Designing a minibinder against a DUF1413 domain-containing protein from Bacillota

Target sequence, which may be one domain of the protein: MKVNVDTSLNDLFNIATTTLQDVDQGEEFIVKDLFRGVEWKRIAKGNRTKLGSMFFAFANGEGNELIQPLGKTPQNQQIYKKL

Starting binder, 94 residues: QDANFLIFNYEAKSKDGTEEVFFSVMFDKKTGKLYLFGEDNGVAEVESTKEKTKEEVRKVIEKNMPLILKVFAEVFGVNLEGYVIEPEDEEEVQ

Predicted structure:
Amino acid sequence: MKVNVDTSLNDLFNIATTTLQDVDQGEEFIVKDLFRGVEWKRIAKGNRTKLGSMFFAFANGEGNELIQPLGKTPQNQQIYKKL
Amino acid sequence: QDANFLIFNYEAKSKDGTEEVFFSVMFDKKTGKLYLFGEDNGVAEVESTKEKTKEEVRKVIEKNMPLILKVFAEVFGVNLEGYVIEPEDEEEVQ
């Protein structure tokens, strides 16, 4: 699926969780890393924000056996580890 | 199945209408903690509350909006003083 400014939040979340299947156990990442660099710039600003909160909630809820929140980057971005 | 997390999405518009900034406030029902999310997925803990319902939590967020905007400026470096804050949508996450 091509990521653009019109890509819905639900599609973005599904893209992120699909990409997560290919992240190796023990790898650390931020949500932005689950998208290609050019893809991230295309996402509507509101949806980048919402994706961040939605993914954090996922990691602490339904996804708590798949990923673990760690600390934050110097820019305060949430770091996760693939379990 | 009941949601464990509530997400409240907001848009901040500058007075002249030329700038838009988005943020989310997420409530964790298990811990009572409120988290603030900015653009580029920056996160900060901003408050705690004993309230449990979506409507009660929304009121807590709106009552504490001046503090939330102060945290936004201190942590994310973006001053939203004078911006018009409008609620957008709300999400429930399991």

The binder lays its strands across a helical stretch of the target running from Lys45 to Asn60. This surface offers two positive charges, Lys45 and Lys50, several small residues such as Gly46, Ser53 and Ala57, and the ring of Phe56. The binder's fourth strand also meets target strand residues Lys72, Asn76 and Gln78.

All structures and effects on binding described here come from calculation, not experiment. Each design makes one change to the template, meaning the best binder so far.

1. Problem: Binder Asn41, in the fourth strand, rests against target Trp40. What does Asn41→Gln do? Solution: The change is predicted to be tolerated, and the template keeps Asn41. The longer amide touches target Val31, Trp40 and Gln77 and hydrogen-bonds to the backbone of Arg48, while its own backbone pairs with target Gln78. These extra contacts bring no clear gain.

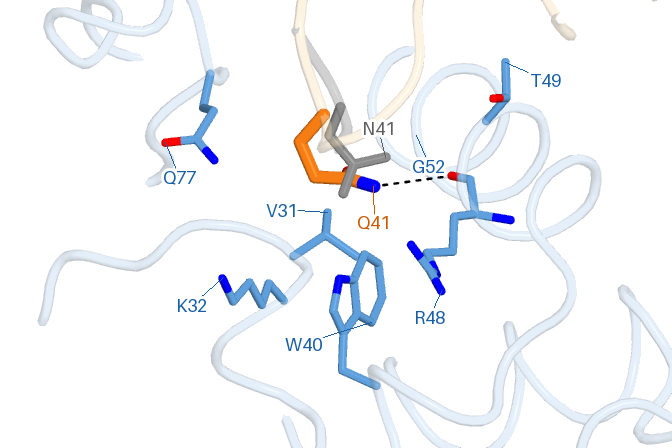
Asn41→Gln near target Val31, Trp40, Arg48 and Gln77, with the old side chain gray, the new one orange and target residues blue. Here and below, any dashes link polar atoms that lie close in one sampled model; the text goes by what most predictions agree on, which may be fewer bonds.

2. Problem: Binder Ser24, in the second strand, hydrogen-bonds to target Ser53. How does Ser24→Ala fare? Solution: The modelled interaction stays about the same, and Ser24 is retained. Alanine lacks the hydroxyl and only grazes target Thr49 and Ser53. Elsewhere, binder Asn41 gains a hydrogen bond to the backbone of target Lys32, and binder Phe5 leaves target Gly61. The serine's hydrogen bond appears dispensable.

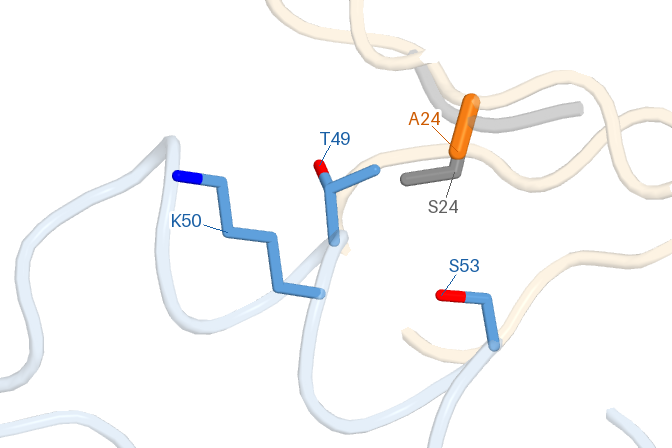
Ser24→Ala beside target Thr49, Lys50 and Ser53.

3. Problem: Binder Asn9, in the first strand, lies against target Lys50. What follows from Asn9→Trp? Solution: It is predicted to weaken binding and is dropped. Tryptophan touches target Leu9 and Lys50 and hydrogen-bonds to Ser53, but binder Asp89 loses its salt bridge to target Lys50, and binder Phe5 loses target Gly61. Making room for the bulky ring may disturb its neighbors.

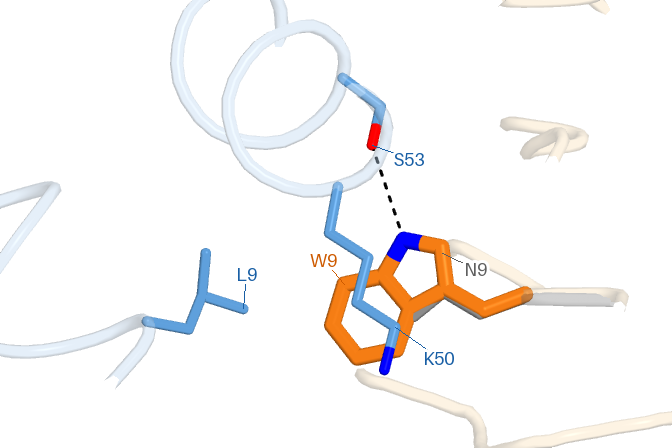
Asn9→Trp with target Leu9, Lys50 and Ser53.

4. Problem: Binder Phe5, in the first strand, covers target Ala57, Asn60 and Gly61. What is the effect of Phe5→Thr? Solution: The calculation has no clear preference, so Phe5 stays. The smaller threonine reaches only target Ala57, which suggests that the ring's other contacts contribute little.

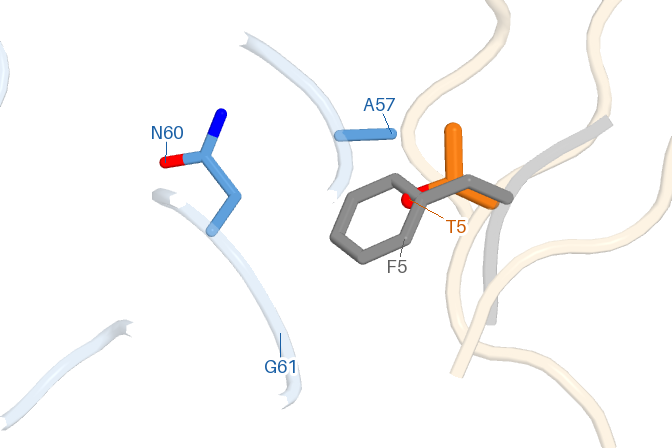
Phe5→Thr near target Ala57, Asn60 and Gly61.

5. Problem: Binder Phe22, in the second strand, sits against target Lys45 and Gly46. How does Phe22→Glu compare? Solution: The modelled interaction gets weaker, and Phe22 remains. Glutamate touches only target Gly46 and forms no salt bridge with the nearby lysines. A broad ring probably covers the glycine and the hydrocarbon part of Lys45 better than a flexible polar chain can.

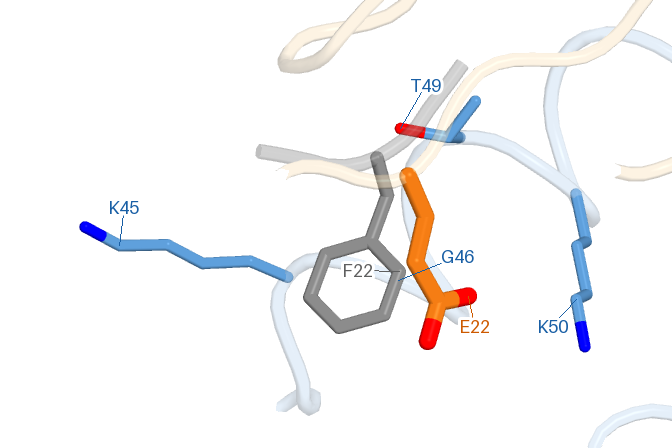
Phe22→Glu among target Lys45, Gly46, Thr49 and Lys50.

6. Problem: Binder Asn9 presents a neutral amide to target Lys50. What happens with Asn9→Glu? Solution: The calculation disfavors it, so Asn9 stays. Glutamate still touches target Lys50, but without a salt bridge. Binder Ser24 loses its hydrogen bond to target Ser53, and binder Phe5 loses target Gly61, though both losses are tolerated in design 2. Taken with the tryptophan result, this hints that position 9 suits a short side chain.

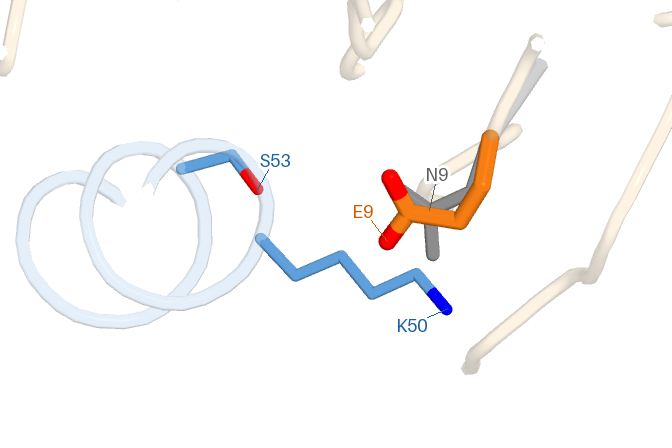
Asn9→Glu beside target Lys50 and Ser53.

7. Problem: Binder Val43, in the fourth strand, touches target Lys72 and Gln78, and its backbone hydrogen-bonds to target Lys72 and Asn76. What does Val43→Phe bring? Solution: The change is predicted to be damaging and is not kept. Phenylalanine preserves those contacts and adds target Phe56, while binder Phe5 loses target Gly61. The contacts do not explain the decline, although the ring may crowd the strand pairing.

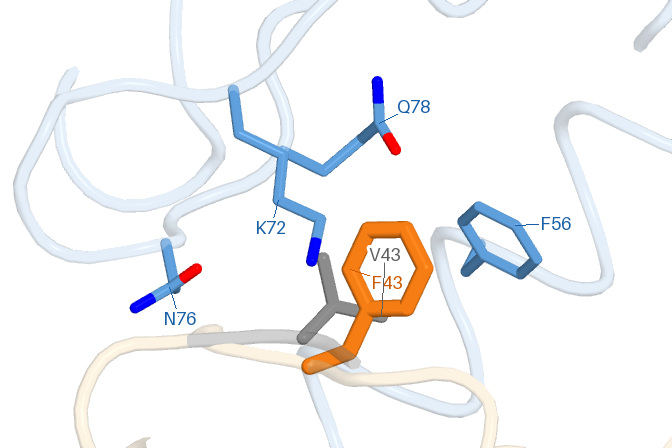
Val43→Phe with target Phe56, Lys72, Asn76 and Gln78.

8. Problem: Binder Gly38, in the third strand, makes only glancing contact with target Thr49. How does Gly38→Asn fare? Solution: The modelled interaction gets much stronger, and this design becomes the template. Asparagine itself still only brushes target Thr49, but binder Phe22 now reaches that threonine, and binder Phe76 meets target Asn76. The benefit seems indirect: replacing a flexible glycine may steady the strand and help the sheet settle onto the target.

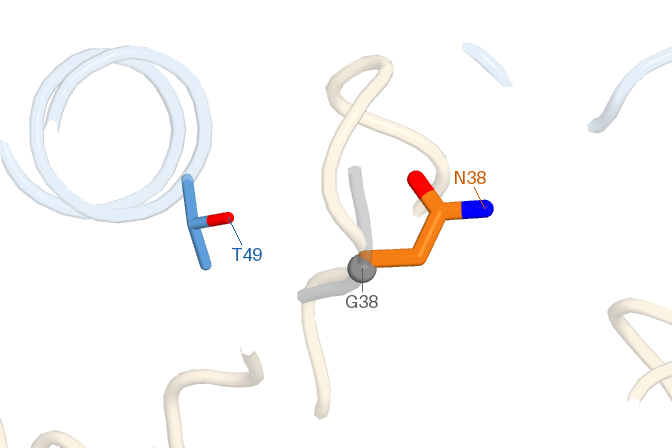
Gly38→Asn near target Thr49.

9. Problem: Binder Phe22 now spans target Lys45, Gly46 and Thr49. What comes of Phe22→Tyr? Solution: Predicted binding is essentially unchanged, and the template keeps Phe22. Tyrosine touches the same residues, so the ring seems to do the work, with little contribution from the added hydroxyl.

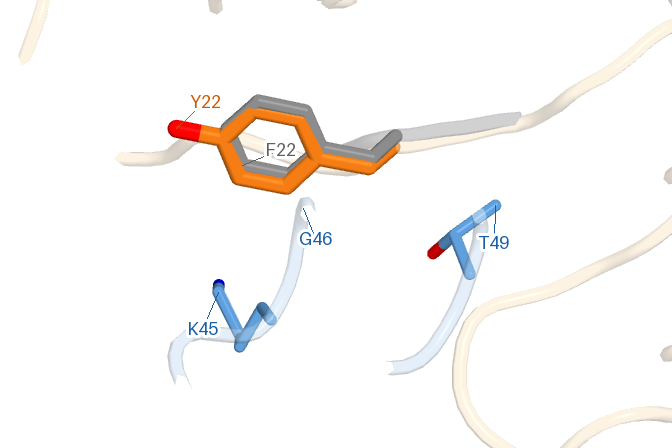
Phe22→Tyr against target Lys45, Gly46 and Thr49.

10. Problem: Binder Met26, in the second strand, contacts target Phe56 and Ala57. What does Met26→Leu do? Solution: It is predicted to strengthen binding, and Leu26 joins Asn38 in the template. Leucine keeps both contacts and adds target Ser53. Its branched, less flexible side chain may fit this largely nonpolar patch more closely and give up less freedom on binding.

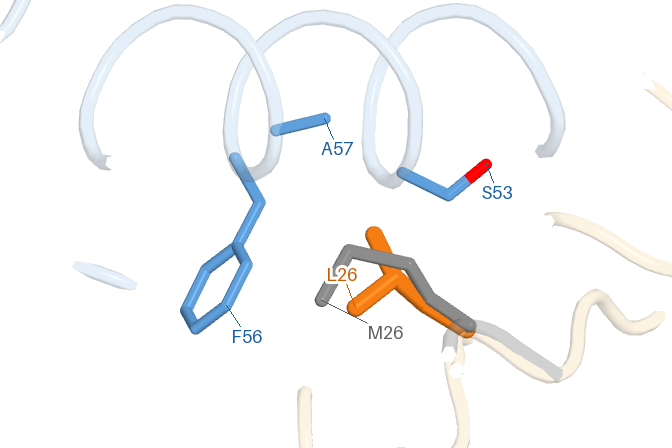
Met26→Leu with target Ser53, Phe56 and Ala57.

11. Problem: Binder Ser48, in the fourth strand, has no consistent contact with the target. What is the effect of Ser48→Lys? Solution: The change is predicted to be tolerated, but is not carried forward. Lysine finds no lasting partner on the target either, which probably explains why its length and charge matter little.

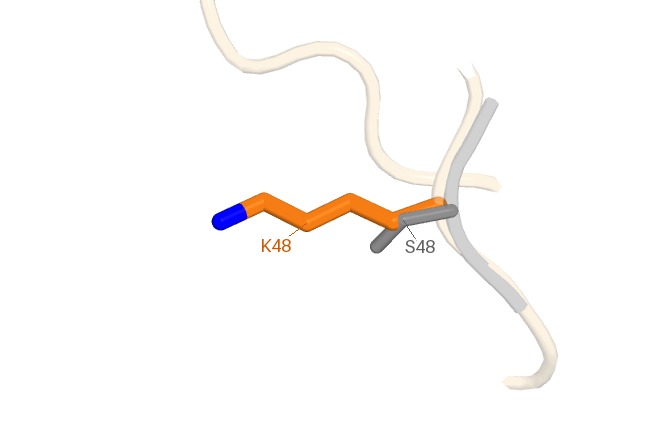
Ser48→Lys, with no target residue near enough to show.

12. Problem: With Leu26 in place, binder Phe22 still lies on target Lys45, Gly46 and Thr49. How does Phe22→Tyr fare in this template? Solution: The calculation again rates the two rings about equally, and Phe22 stays. The contacts are the same, supporting the idea that either ring can cover this patch.

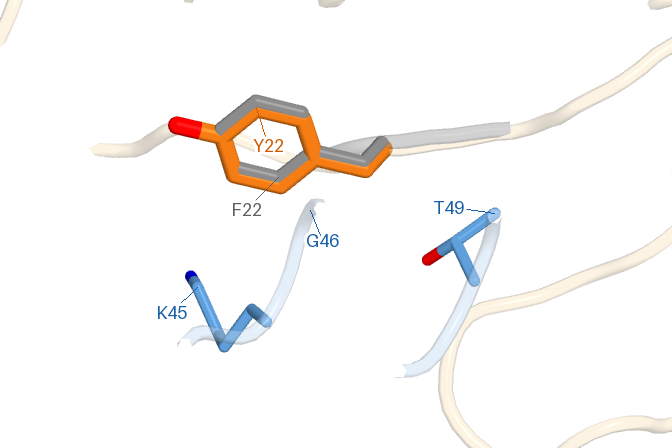
Phe22→Tyr beside target Lys45, Gly46 and Thr49.

13. Problem: Binder Gly42, in the fourth strand, skims target Gln75, Asn76 and Gln77. What follows from Gly42→His? Solution: Binding is predicted to weaken, so glycine is retained. Histidine presses against all three residues and hydrogen-bonds to the backbone of target Gln75. However, binder Asp40 loses its backbone hydrogen bond to target Gln77, and binder Val75 loses both its backbone hydrogen bond and its packing with target Asn76. The ring may act as a wedge where glycine allows a close approach.

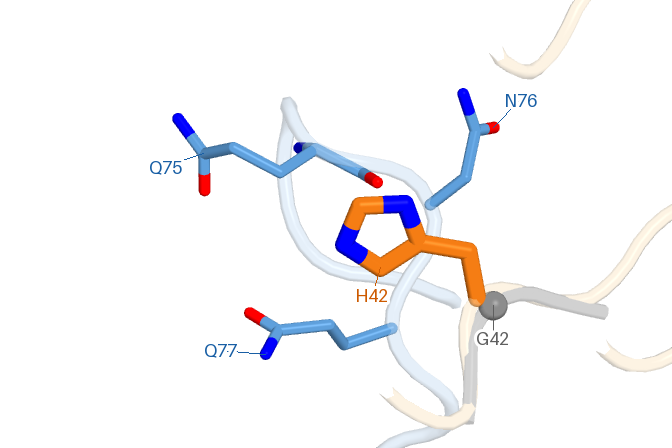
Gly42→His near target Gln75, Asn76 and Gln77.

14. Problem: Binder Ala73, in the helix, makes no sustained contact with the target. What happens with Ala73→Lys? Solution: The modelled interaction holds level, and the template is unchanged. Lysine also stays clear of the target, so this side chain probably has little role at the interface.

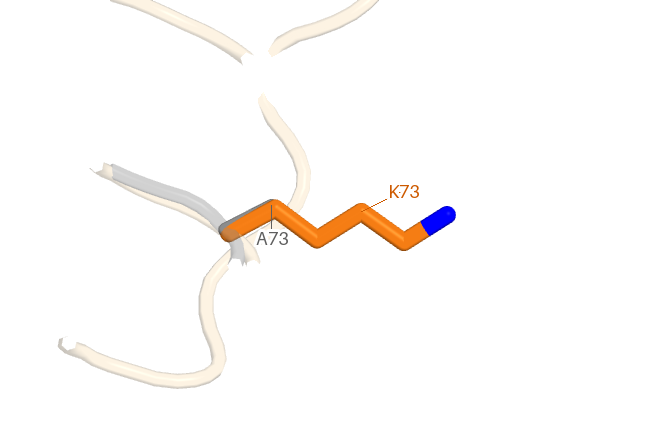
Ala73→Lys, with no target residue close enough to draw.

15. Problem: Binder Glu81 sits in a loop without a regular partner on the target. How does Glu81→Ser compare? Solution: It is predicted to be neutral, and Glu81 remains. Serine likewise makes no lasting contact, suggesting that the interface does not depend on this negative charge.

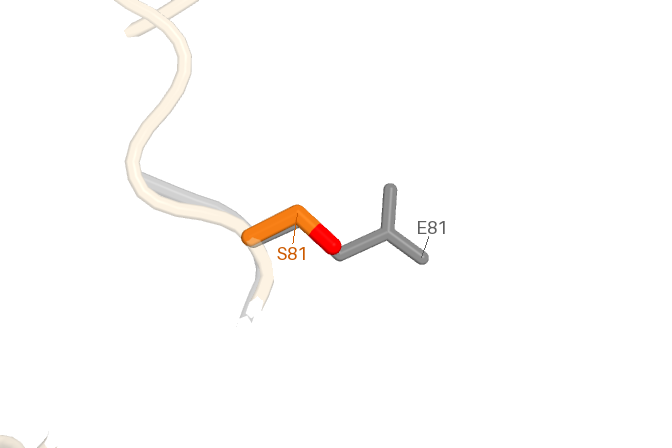
Glu81→Ser, with no target residue within drawing range.

16. Problem: Binder Ile7, in the first strand, rests on target Ser53. What does Ile7→Glu bring? Solution: The modelled interaction gets much weaker, and Ile7 stays. Glutamate hydrogen-bonds to target Ser53, while binder Ser24 loses its own bond to that residue. Binder Phe22 also loses target Thr49, and binder Phe5 loses target Gly61. The likely cost is trading nonpolar packing for a charge partly shut away from water, which a hydrogen bond does not repay.

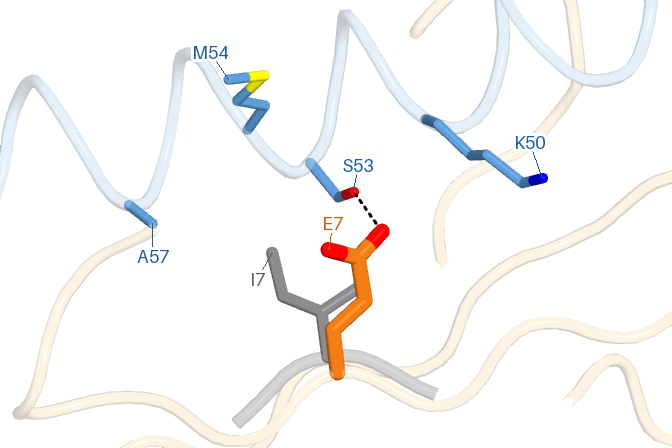
Ile7→Glu among target Lys50, Ser53, Met54 and Ala57.

17. Problem: The ring of binder Phe22 meets target Lys45, Gly46 and Thr49. What comes of Phe22→Gln? Solution: This change is disfavored by the calculation and set aside. Glutamine touches only target Gly46, and binder Glu20 loses its backbone hydrogen bond to target Lys45. Since glutamine and glutamate both fall short while tyrosine is tolerated, the missing ring is a likelier cause than charge.

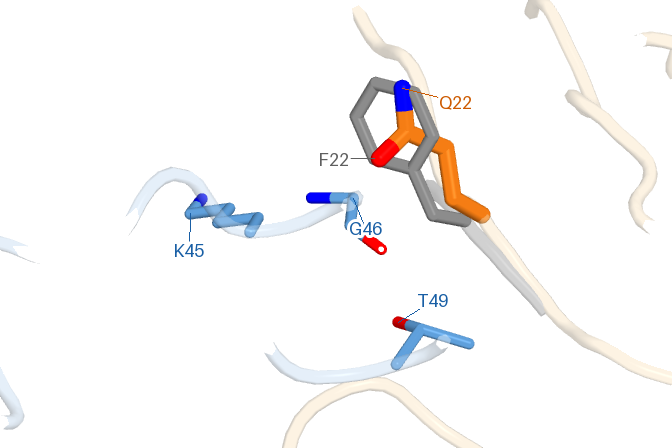
Phe22→Gln with target Lys45, Gly46 and Thr49.

18. Problem: Binder Gln94, at the C-terminus, touches target Glu62. What does Gln94→Arg do? Solution: Predicted binding stays about the same, and Gln94 is kept. Arginine touches target Glu62 without forming a salt bridge. A mobile, exposed chain end may be unable to hold the opposite charges together.

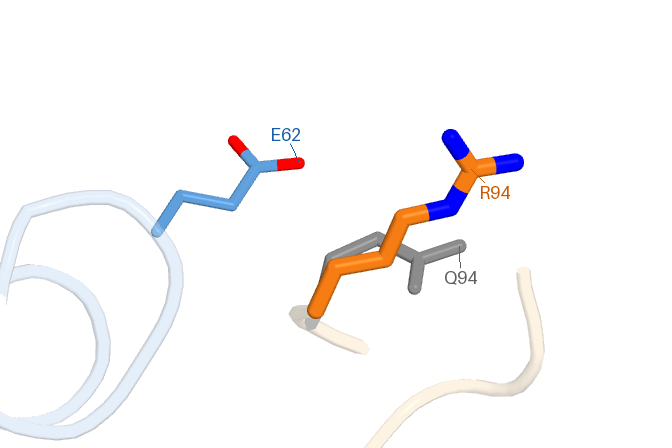
Gln94→Arg beside target Glu62.

The best binder is design 10, which carries Gly38→Asn/Met26→Leu. It is predicted to bind much more strongly than the starting binder, and its interface is modelled with confidence.

Final sequence: QDANFLIFNYEAKSKDGTEEVFFSVLFDKKTGKLYLFNEDNGVAEVESTKEKTKEEVRKVIEKNMPLILKVFAEVFGVNLEGYVIEPEDEEEVQ

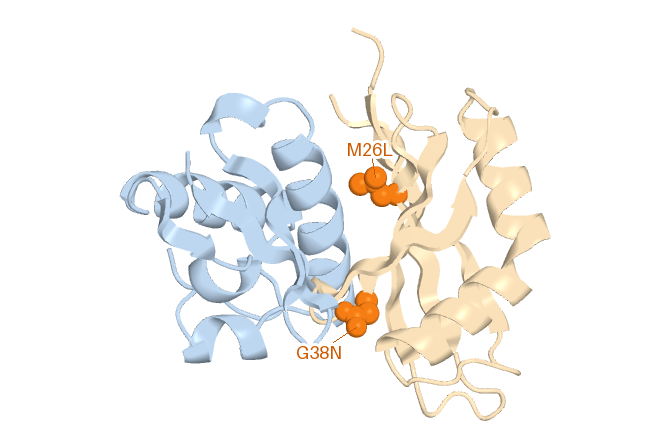
The whole final complex, with the target pale blue, the binder pale orange and the changed side chains, Leu26 and Asn38, as orange spheres.

Against this target, the predictions favor a sheet that presents nonpolar side chains to the helical surface. On the binder, that means isoleucine at 7 against target Ser53, phenylalanine or tyrosine at 22 over target Lys45, Gly46 and Thr49, and leucine at 26 against target Ser53, Phe56 and Ala57. Asparagine in place of glycine at binder position 38 gives the largest predicted gain, apparently by helping other residues pack.

The predictions also favor keeping binder Asn9, Gly42 and Val43 compact, with the backbone of Val43 paired to target Asn76. Binder Tyr35 and Phe37 lie against target Phe56, and binder Glu88 and Asp89 form salt bridges with target Lys50, although no design tests these positions directly. The changes tried at binder positions 5, 24, 41, 48, 73, 81 and 94 make little computed difference.

The calculations advise against glutamate at binder position 7, flexible polar replacements for the ring at 22, and larger side chains at 9, 42 and 43. Added contacts alone are a poor guide to predicted binding, so each change is best judged together with what its neighbors gain or lose.